A tyrosine in a loop of stage V sporulation protein G from Methanobrevibacter sp. stands out at the site studied here, where the starting nanobody surrounds it with CDR and framework side chains. All structures and binding effects below come from computation, not experiment.

Target sequence: MKKPEKKTESVVKSIEVTRAKQFDNGGVVFDVVINDVTIYGCRVIEYKGGDFVSFPSRKGSDDKYYNHVYVKLTDEDSKEIISQVEKKLEE

Starting nanobody: QVQLQESGGGLVQPGGSLRLSCAASGSIDSSYIMGWYRQAPGKQRELVAAILNEDNIKYADSVKGRFTISRDNAKNTVYLQMNSLKPEDTAVYYCTAFNIVTYDLYWGQGTQVTVSS

Backbone model:
């Protein structure tokens, strides 16, 4: 039996960013449809070496953040989302 | 306010391993991207690895497959496991904490890693 490769298969079948907004501080919020699920209030976090996609969350009574929704994204999925966000901001 | 202290640097032969640790003085939660940067003499500081959570990790191409970043939020500690070290990995390694809510960025003092035969 051969050892499995360290490669994460994507659970994402479709991505459509529907709205994006950039705030004065440079923060970006967007809405996206992933696998026919609409998720409002996602964020792009600008980071040196690569941007991160963050899903909507709340701050708990323990001062920790908890996601309302989460989708496991591959690097390719994240890049596709960010590319669509950038195009949306240009509209 | 977060203060960061690196440890675990040193001298190692090519092909060897080192594990860097970074202790944070403040609570590190899911609002922080933790990272490792390095700076070799005469070069610009560059990202080595960054972690938001287990599903959101980035590596520089030059270290993929050899280095592993991890974090233990309960211990306020971030690790960098460095395997198959090369002379090109010689640098001062800096720990960072970036708060995605406030956009504050904190740096450690750095720890020297030297890979030499």
């Amino acid at each position: 039996m051969k050892k499995p490769e360290k490669k994460t298969e994507s659970v994402v079948k479709s991505i459509e960013v529907t709205r994006a907004k950039q705030f004065d501080n440079g923060g970006v919020v967007f809405d996206v449809v992933i696998n026919d699920v609409t998720i409002y209030g996602c964020r792009v976090i600008e980071y040196k070496g690569g941007d991160f996609v963050s899903f909507p969350s709340r701050k708990g009574s323990d001062d920790k953040y908890y996601n309302h929704v989460y989708v496991k994204l591959t690097d390719e999925d994240s890049k596709e989302i960010i590319s669509q966000v950038e195009k949306k901001l240009e509209e | 306010q977060v203060q960061l202290q690196e440890s675990g640097g040193g001298l190692v032969q090519p092909g060897g391993s080192l594990r860097l640790s970074c202790a944070a003085s403040g609570s590190i939660d899911s609002s922080y991207i933790m990272g490792w940067y390095r700076q070799a003499p005469g070069k610009q500081r560059e990202l080595v690895a960054a972690i938001l959570n287990e599903d959101n990790i980035k590596y520089a191409d030059s270290v993929k497959g050899r280095f592993t970043i991890s974090r233990d939020n309960a211990k306020n500690t971030v690790y960098l496991q460095m395997n198959s070290l090369k002379p090109e990995d010689t640098a001062v390694y800096y720990c960072t904490a970036f708060n995605i809510v406030t956009y504050d960025l904190y740096w450690g003092q750095g720890t020297q890693v030297t890979v030499s035969s």

Numbering is sequential along each chain, not an antibody scheme. Mutations are always in the binder, and each mutant is made from and compared with the parent sequence, the best design up to that point.

## Mutant 1: K58H

Relative to the parent sequence, K58H is predicted to bind worse. In CDR2, K58 lies along target G50 and F52 and hydrogen-bonds to the backbone of D51. Histidine may be too short and rigid to do both, though the mutant cannot be placed reliably.

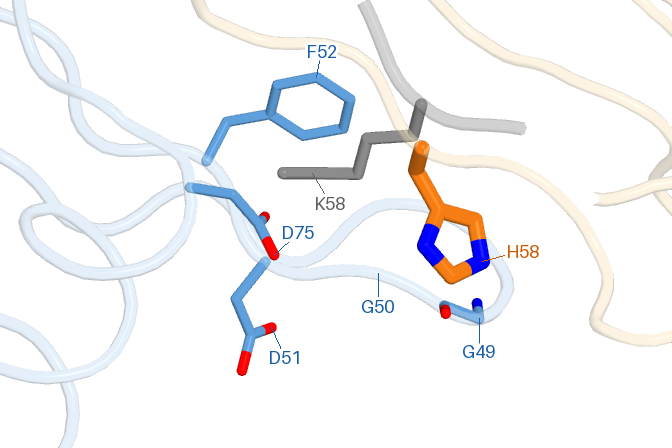
K58H near target G50, D51 and F52, with the old side chain gray, the new one orange and target residues blue. Dashes in these pictures mark polar contacts in a single prediction; a bond that most other predictions lack is treated as absent in the text.

## Mutant 2: N56I+I100A

N56I+I100A is expected to lower affinity. N56 in CDR2 touches target F52, while I100 in CDR3 rests against target I45 and makes a backbone hydrogen bond to R43. Alanine would offer I45 less hydrophobic surface, but the mutant's position is uncertain and either mutation could be responsible.

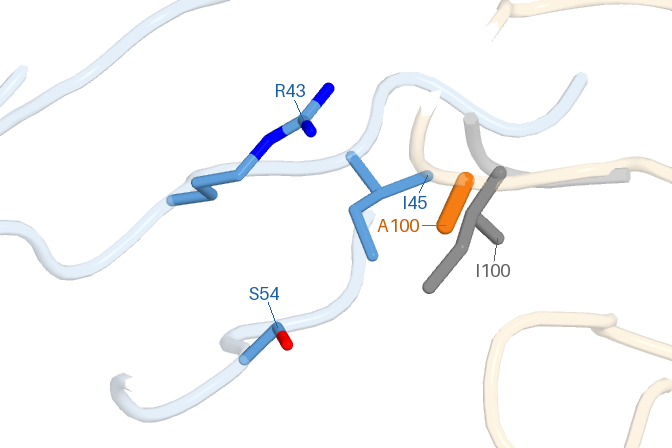
I100A beside target R43, I45 and S54.

## Mutant 3: N56M+L105E

With N56M+L105E, the binder is predicted to bind more readily. The longer methionine keeps target F52 and also reaches V53 and L73, a plausible hydrophobic gain. Position 105 in CDR3 has no lasting target contact before or after, while framework Y37 gains a hydrogen bond to target Y47. Their separate effects are unknown, and both mutations carry forward.

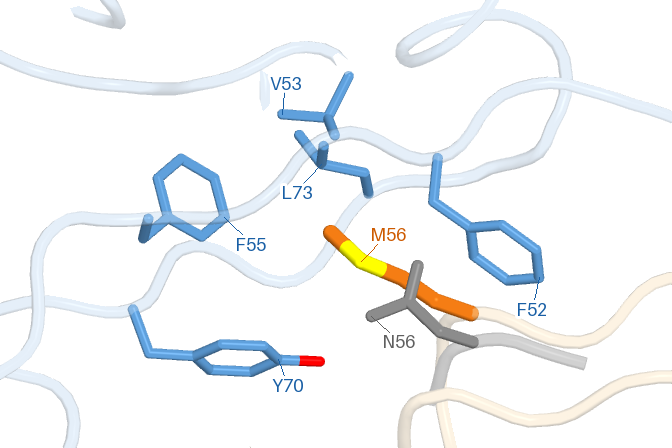
N56M among target F52, V53 and L73.

## Mutant 4: I33L+Y103N

In the prediction, I33L+Y103N binds far less strongly than the parent sequence. I33 in CDR1 contacts target Y47 and F52, whereas Y103 in CDR3 only grazes target G27 and R43. Leucine's different branching may fit the rings poorly, but no dependable complex emerges and Y103N may contribute.

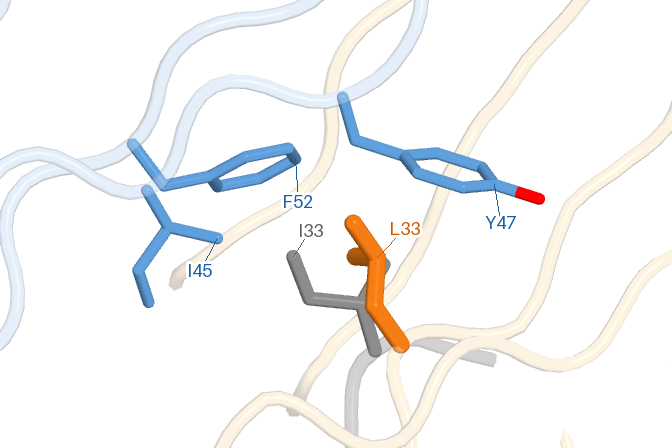
I33L beside target I45, Y47 and F52.

## Mutant 5: M56Q

M56Q is predicted to bind much better. Glutamine gives up target L73, keeps F52 and V53, and adds a hydrogen bond to the V53 backbone. It seems to combine a reach like methionine's with an amide that the original, shorter asparagine could not bring to this strand. Q56 joins the parent sequence.

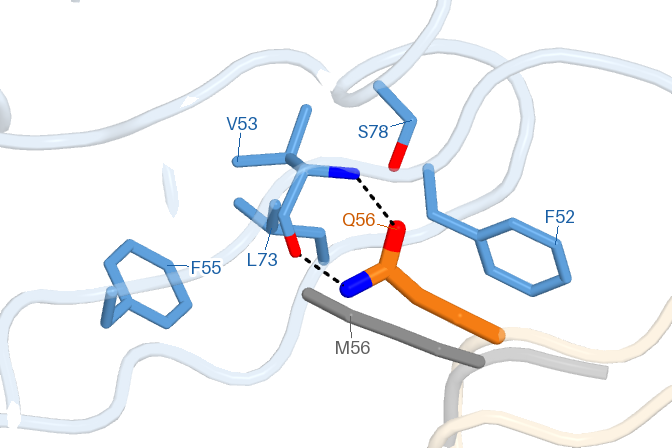
M56Q near target F52, V53 and L73.

## Mutant 6: I33W+Q56M

I33W+Q56M is expected to lower affinity sharply, and its binding mode is unresolved. Returning to methionine undoes the previous gain and removes the amide that bonds to target V53. Tryptophan may also crowd target Y47 and F52, where I33 sits.

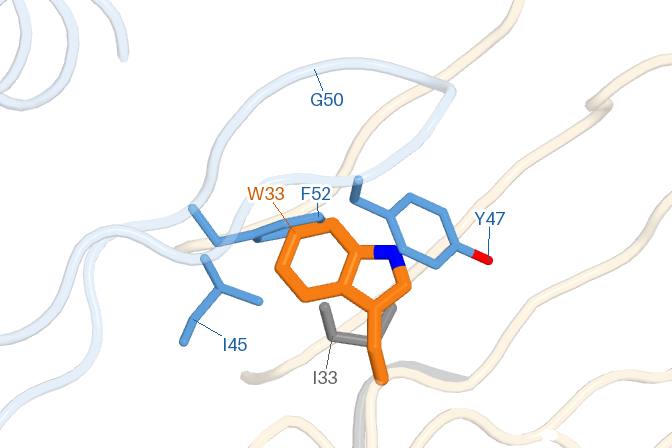
I33W laid onto the parent's pose, near target Y47 and F52.

## Mutant 7: A50Y+F98M

Carrying A50Y+F98M, the binder is predicted to bind far less readily. A50 in CDR2 and F98 in CDR3 both lie against target Y47. Adding bulk on one side and removing a ring on the other may spoil that fit, although the mutant yields no trustworthy structure.

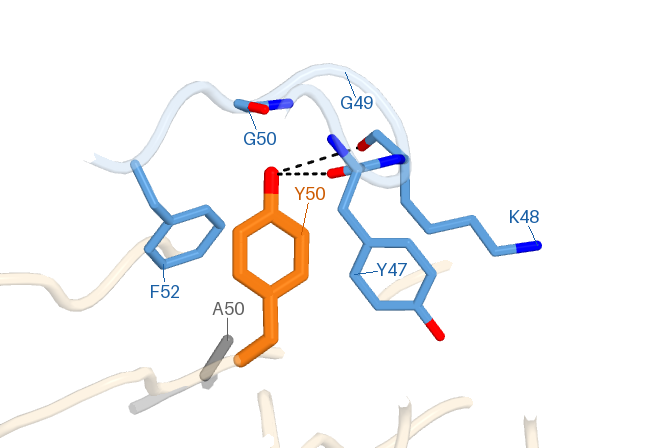
A50Y near target Y47, G50 and F52.

## Mutant 8: S31Y+E54D

S31Y+E54D appears in the model to bind far less strongly. S31 in CDR1 touches target Y65, and E54 in CDR2 forms a salt bridge with target K72. Tyrosine may be too large and aspartate too short, but without a settled pose these remain guesses.

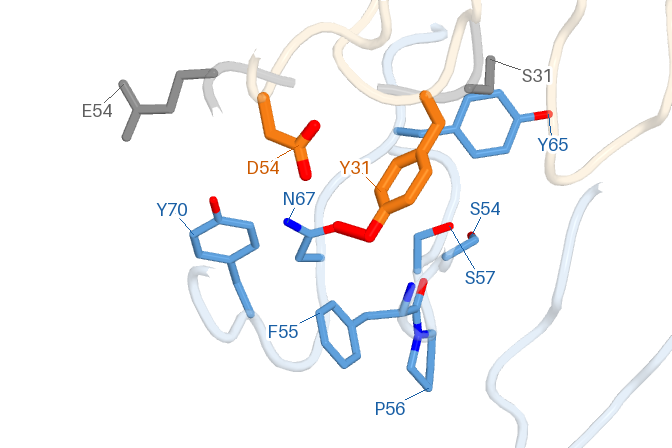
S31Y and E54D with target Y65, N67 and Y70.

## Mutant 9: A50Y+D55Y

Relative to the parent sequence, A50Y+D55Y is predicted to bind much worse. In CDR2, Y55 still touches target Y70 and K72 but lacks aspartate's hydrogen bond and salt bridge to them, and binder N53 loses its bond to Y70 too. Y50 keeps target Y47, reaches F52 and bonds to the G50 backbone. Binder E105 gains a bond to target Y47, but framework Y37 and L47 lose hold of it. The new contacts apparently do not repay the losses.

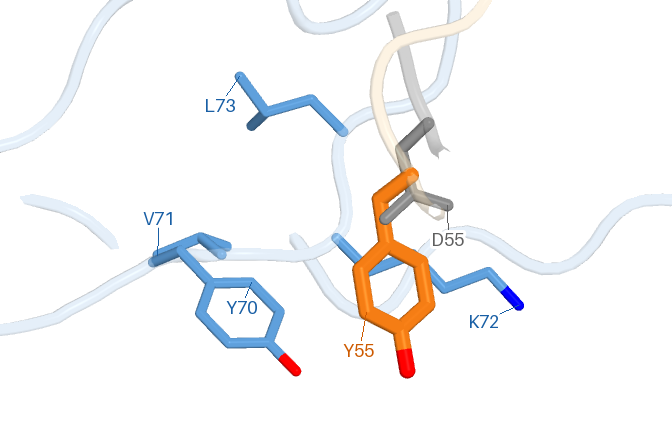
D55Y beside target Y70, K72 and L73.

## Mutant 10: V101F

V101F is expected to leave affinity about intact. This CDR3 position keeps target Y65 and adds R43, while binder D29 loses contact with Y65. Gain and loss may cancel, and the parent keeps valine.

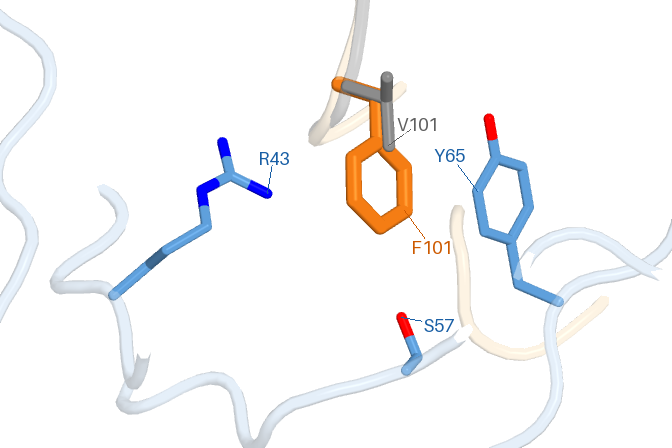
V101F near target R43, S57 and Y65.

## Mutant 11: L52G

With L52G, the binder is predicted to bind less readily. L52 in CDR2 leans on target F52, which glycine hardly reaches. Binder S30 and E54 gain bonds to target N67, and E54 meets F55, but binder N53 loses target Y70 and D55 loses its close fit against K72. Leucine probably both covers the ring and steadies the loop.

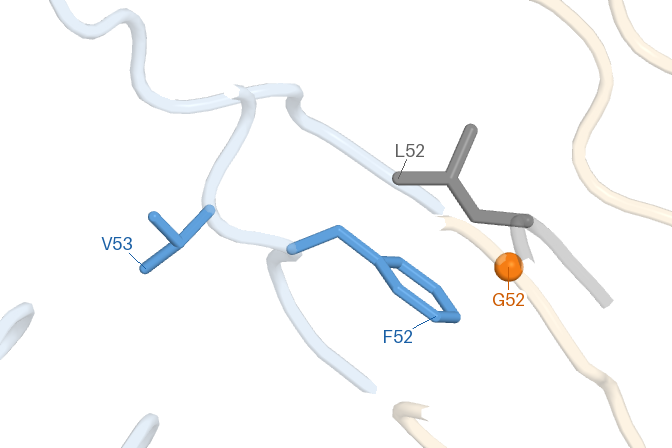
L52G next to target F52 and V53.

## Mutant 12: S31M+D55Y

The S31M+D55Y mutant is modelled to bind less strongly. M31 touches target Y65 as serine does, while Y55 again forfeits the hydrogen bond to target Y70 and the salt bridge to K72. That loss is the likelier cause, despite a new salt bridge from binder K58 to target D75.

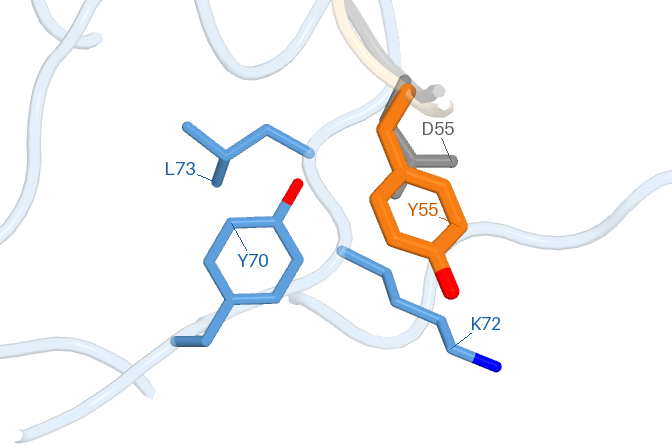
D55Y near target Y70, K72 and L73.

## Mutant 13: Y59D+Y103R

Y59D+Y103R is predicted to bind about the same as the parent sequence. Position 59 in CDR2 stays clear of the target. Y103 hydrogen-bonds to target R43 in the current parent, whereas arginine merely brushes E46, so that bond seems dispensable. Neither mutation is kept.

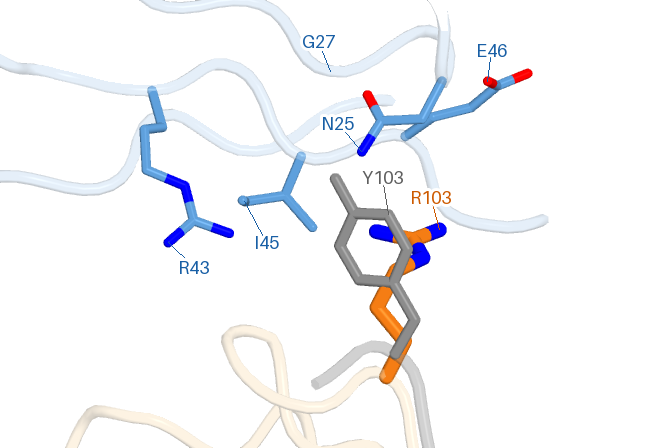
Y103R near target R43, I45 and E46.

## Mutant 14: K58N+Y103W

K58N+Y103W is expected to lower affinity greatly. Lysine spans target G49, G50 and F52 and bonds to the D51 backbone, while asparagine only bonds to the G49 backbone. W103 trades the bond to target R43 for a faint touch on N25. Binder Y37, L47 and A50 all lose target Y47, though E105 bonds to it. Given mutants 1 and 13, losing lysine is the stronger suspect.

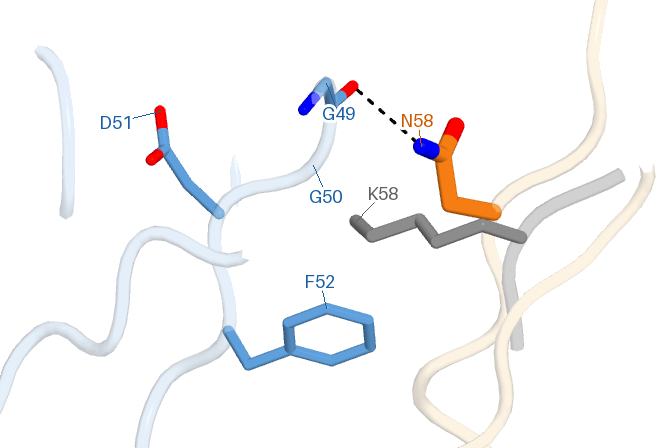
K58N along target G49, G50, D51 and F52.

## Mutant 15: S30G

With S30G, the binder is predicted to bind less readily. S30 in CDR1 hydrogen-bonds to the backbone of target Y65, and glycine keeps no stable contact. This position appears to need a side chain that engages the strand.

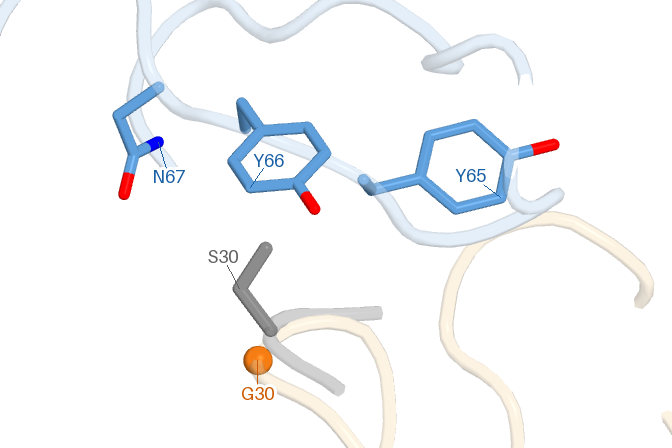
S30G beside target Y65, Y66 and N67.

## Mutant 16: S30V+Y59V

S30V+Y59V is modelled to bind more strongly than the parent sequence. Valine at 30 replaces the hydrogen bond with close contact along target Y65, Y66 and N67, while position 59 remains off the interface. The broader contact is the likely explanation, though it is not tested alone. Both mutations carry forward.

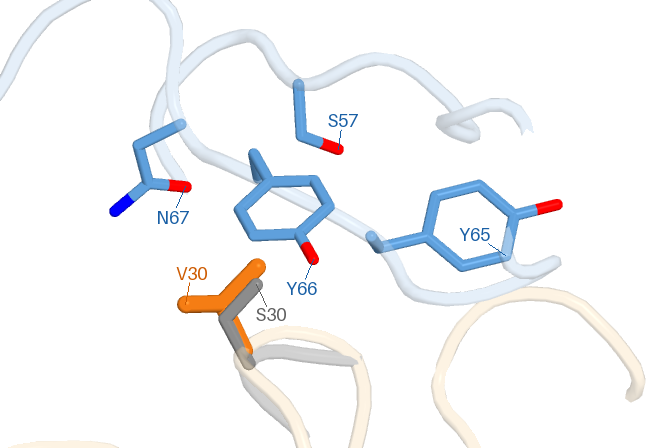
S30V beside target Y65, Y66 and N67.

## Mutant 17: L52V+N53Y

Relative to the parent sequence, L52V+N53Y is predicted to bind much worse. V52 still touches target F52. In CDR2, Y53 exchanges asparagine's hydrogen bond to target Y70 for one to the F55 backbone, and lies against both rings. Binder A50, Q56 and K58 gain contacts with target F52, L73 and D75 respectively, but E54 and D55 both lose their salt bridges to K72, which may be the decisive cost.

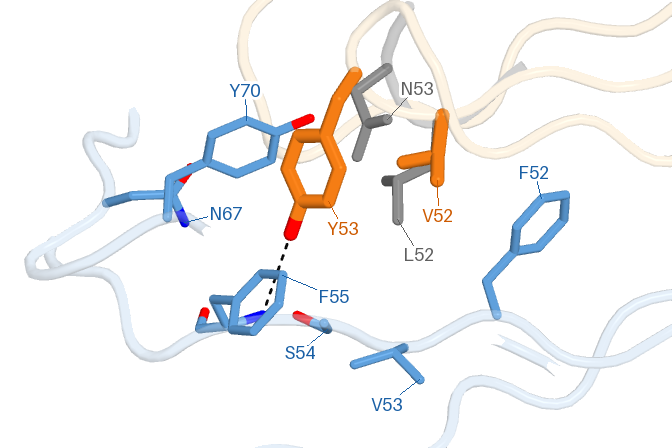
L52V and N53Y near target F52, F55 and Y70.

## What the target wants

The best design is mutant 16, which differs from the start by S30V+N56Q+Y59V+L105E. It is predicted to bind far better, with a confidently modelled interface.

Final nanobody: QVQLQESGGGLVQPGGSLRLSCAASGSIDVSYIMGWYRQAPGKQRELVAAILNEDQIKVADSVKGRFTISRDNAKNTVYLQMNSLKPEDTAVYYCTAFNIVTYDEYWGQGTQVTVSS

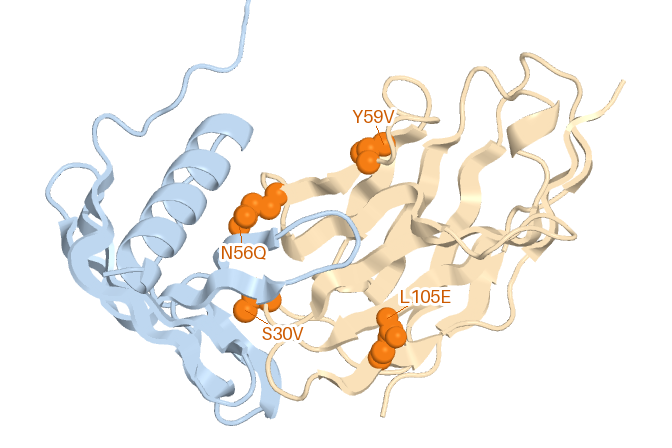
The whole final complex, with the target pale blue, the binder pale orange and side chains that differ from the start as orange spheres.

The predictions favor close hydrophobic cover of target Y47 and F52, supplied by binder I33, L47, A50, L52 and F98, with a hydrogen bond from Y37. Along the neighboring target backbone they favor long side chains with polar tips: K58 for D51 and, as the clearest single gain, Q56 for V53. Target Y70 and K72 appear best served by binder N53 and the acidic pair E54 and D55. Near target Y65, a compact side chain such as valine suits binder position 30. Binder positions 59, 101 and 103 look more tolerant.

The predictions argue against glycine at binder 30 or 52 and histidine or asparagine at 58. They also disfavor mutants that alter I33 or put tyrosine at 31, 50, 53 or 55, though these changes are only seen paired with another mutation. New contacts do not appear to make up for disturbing the fit around target Y47 or the salt bridges to K72.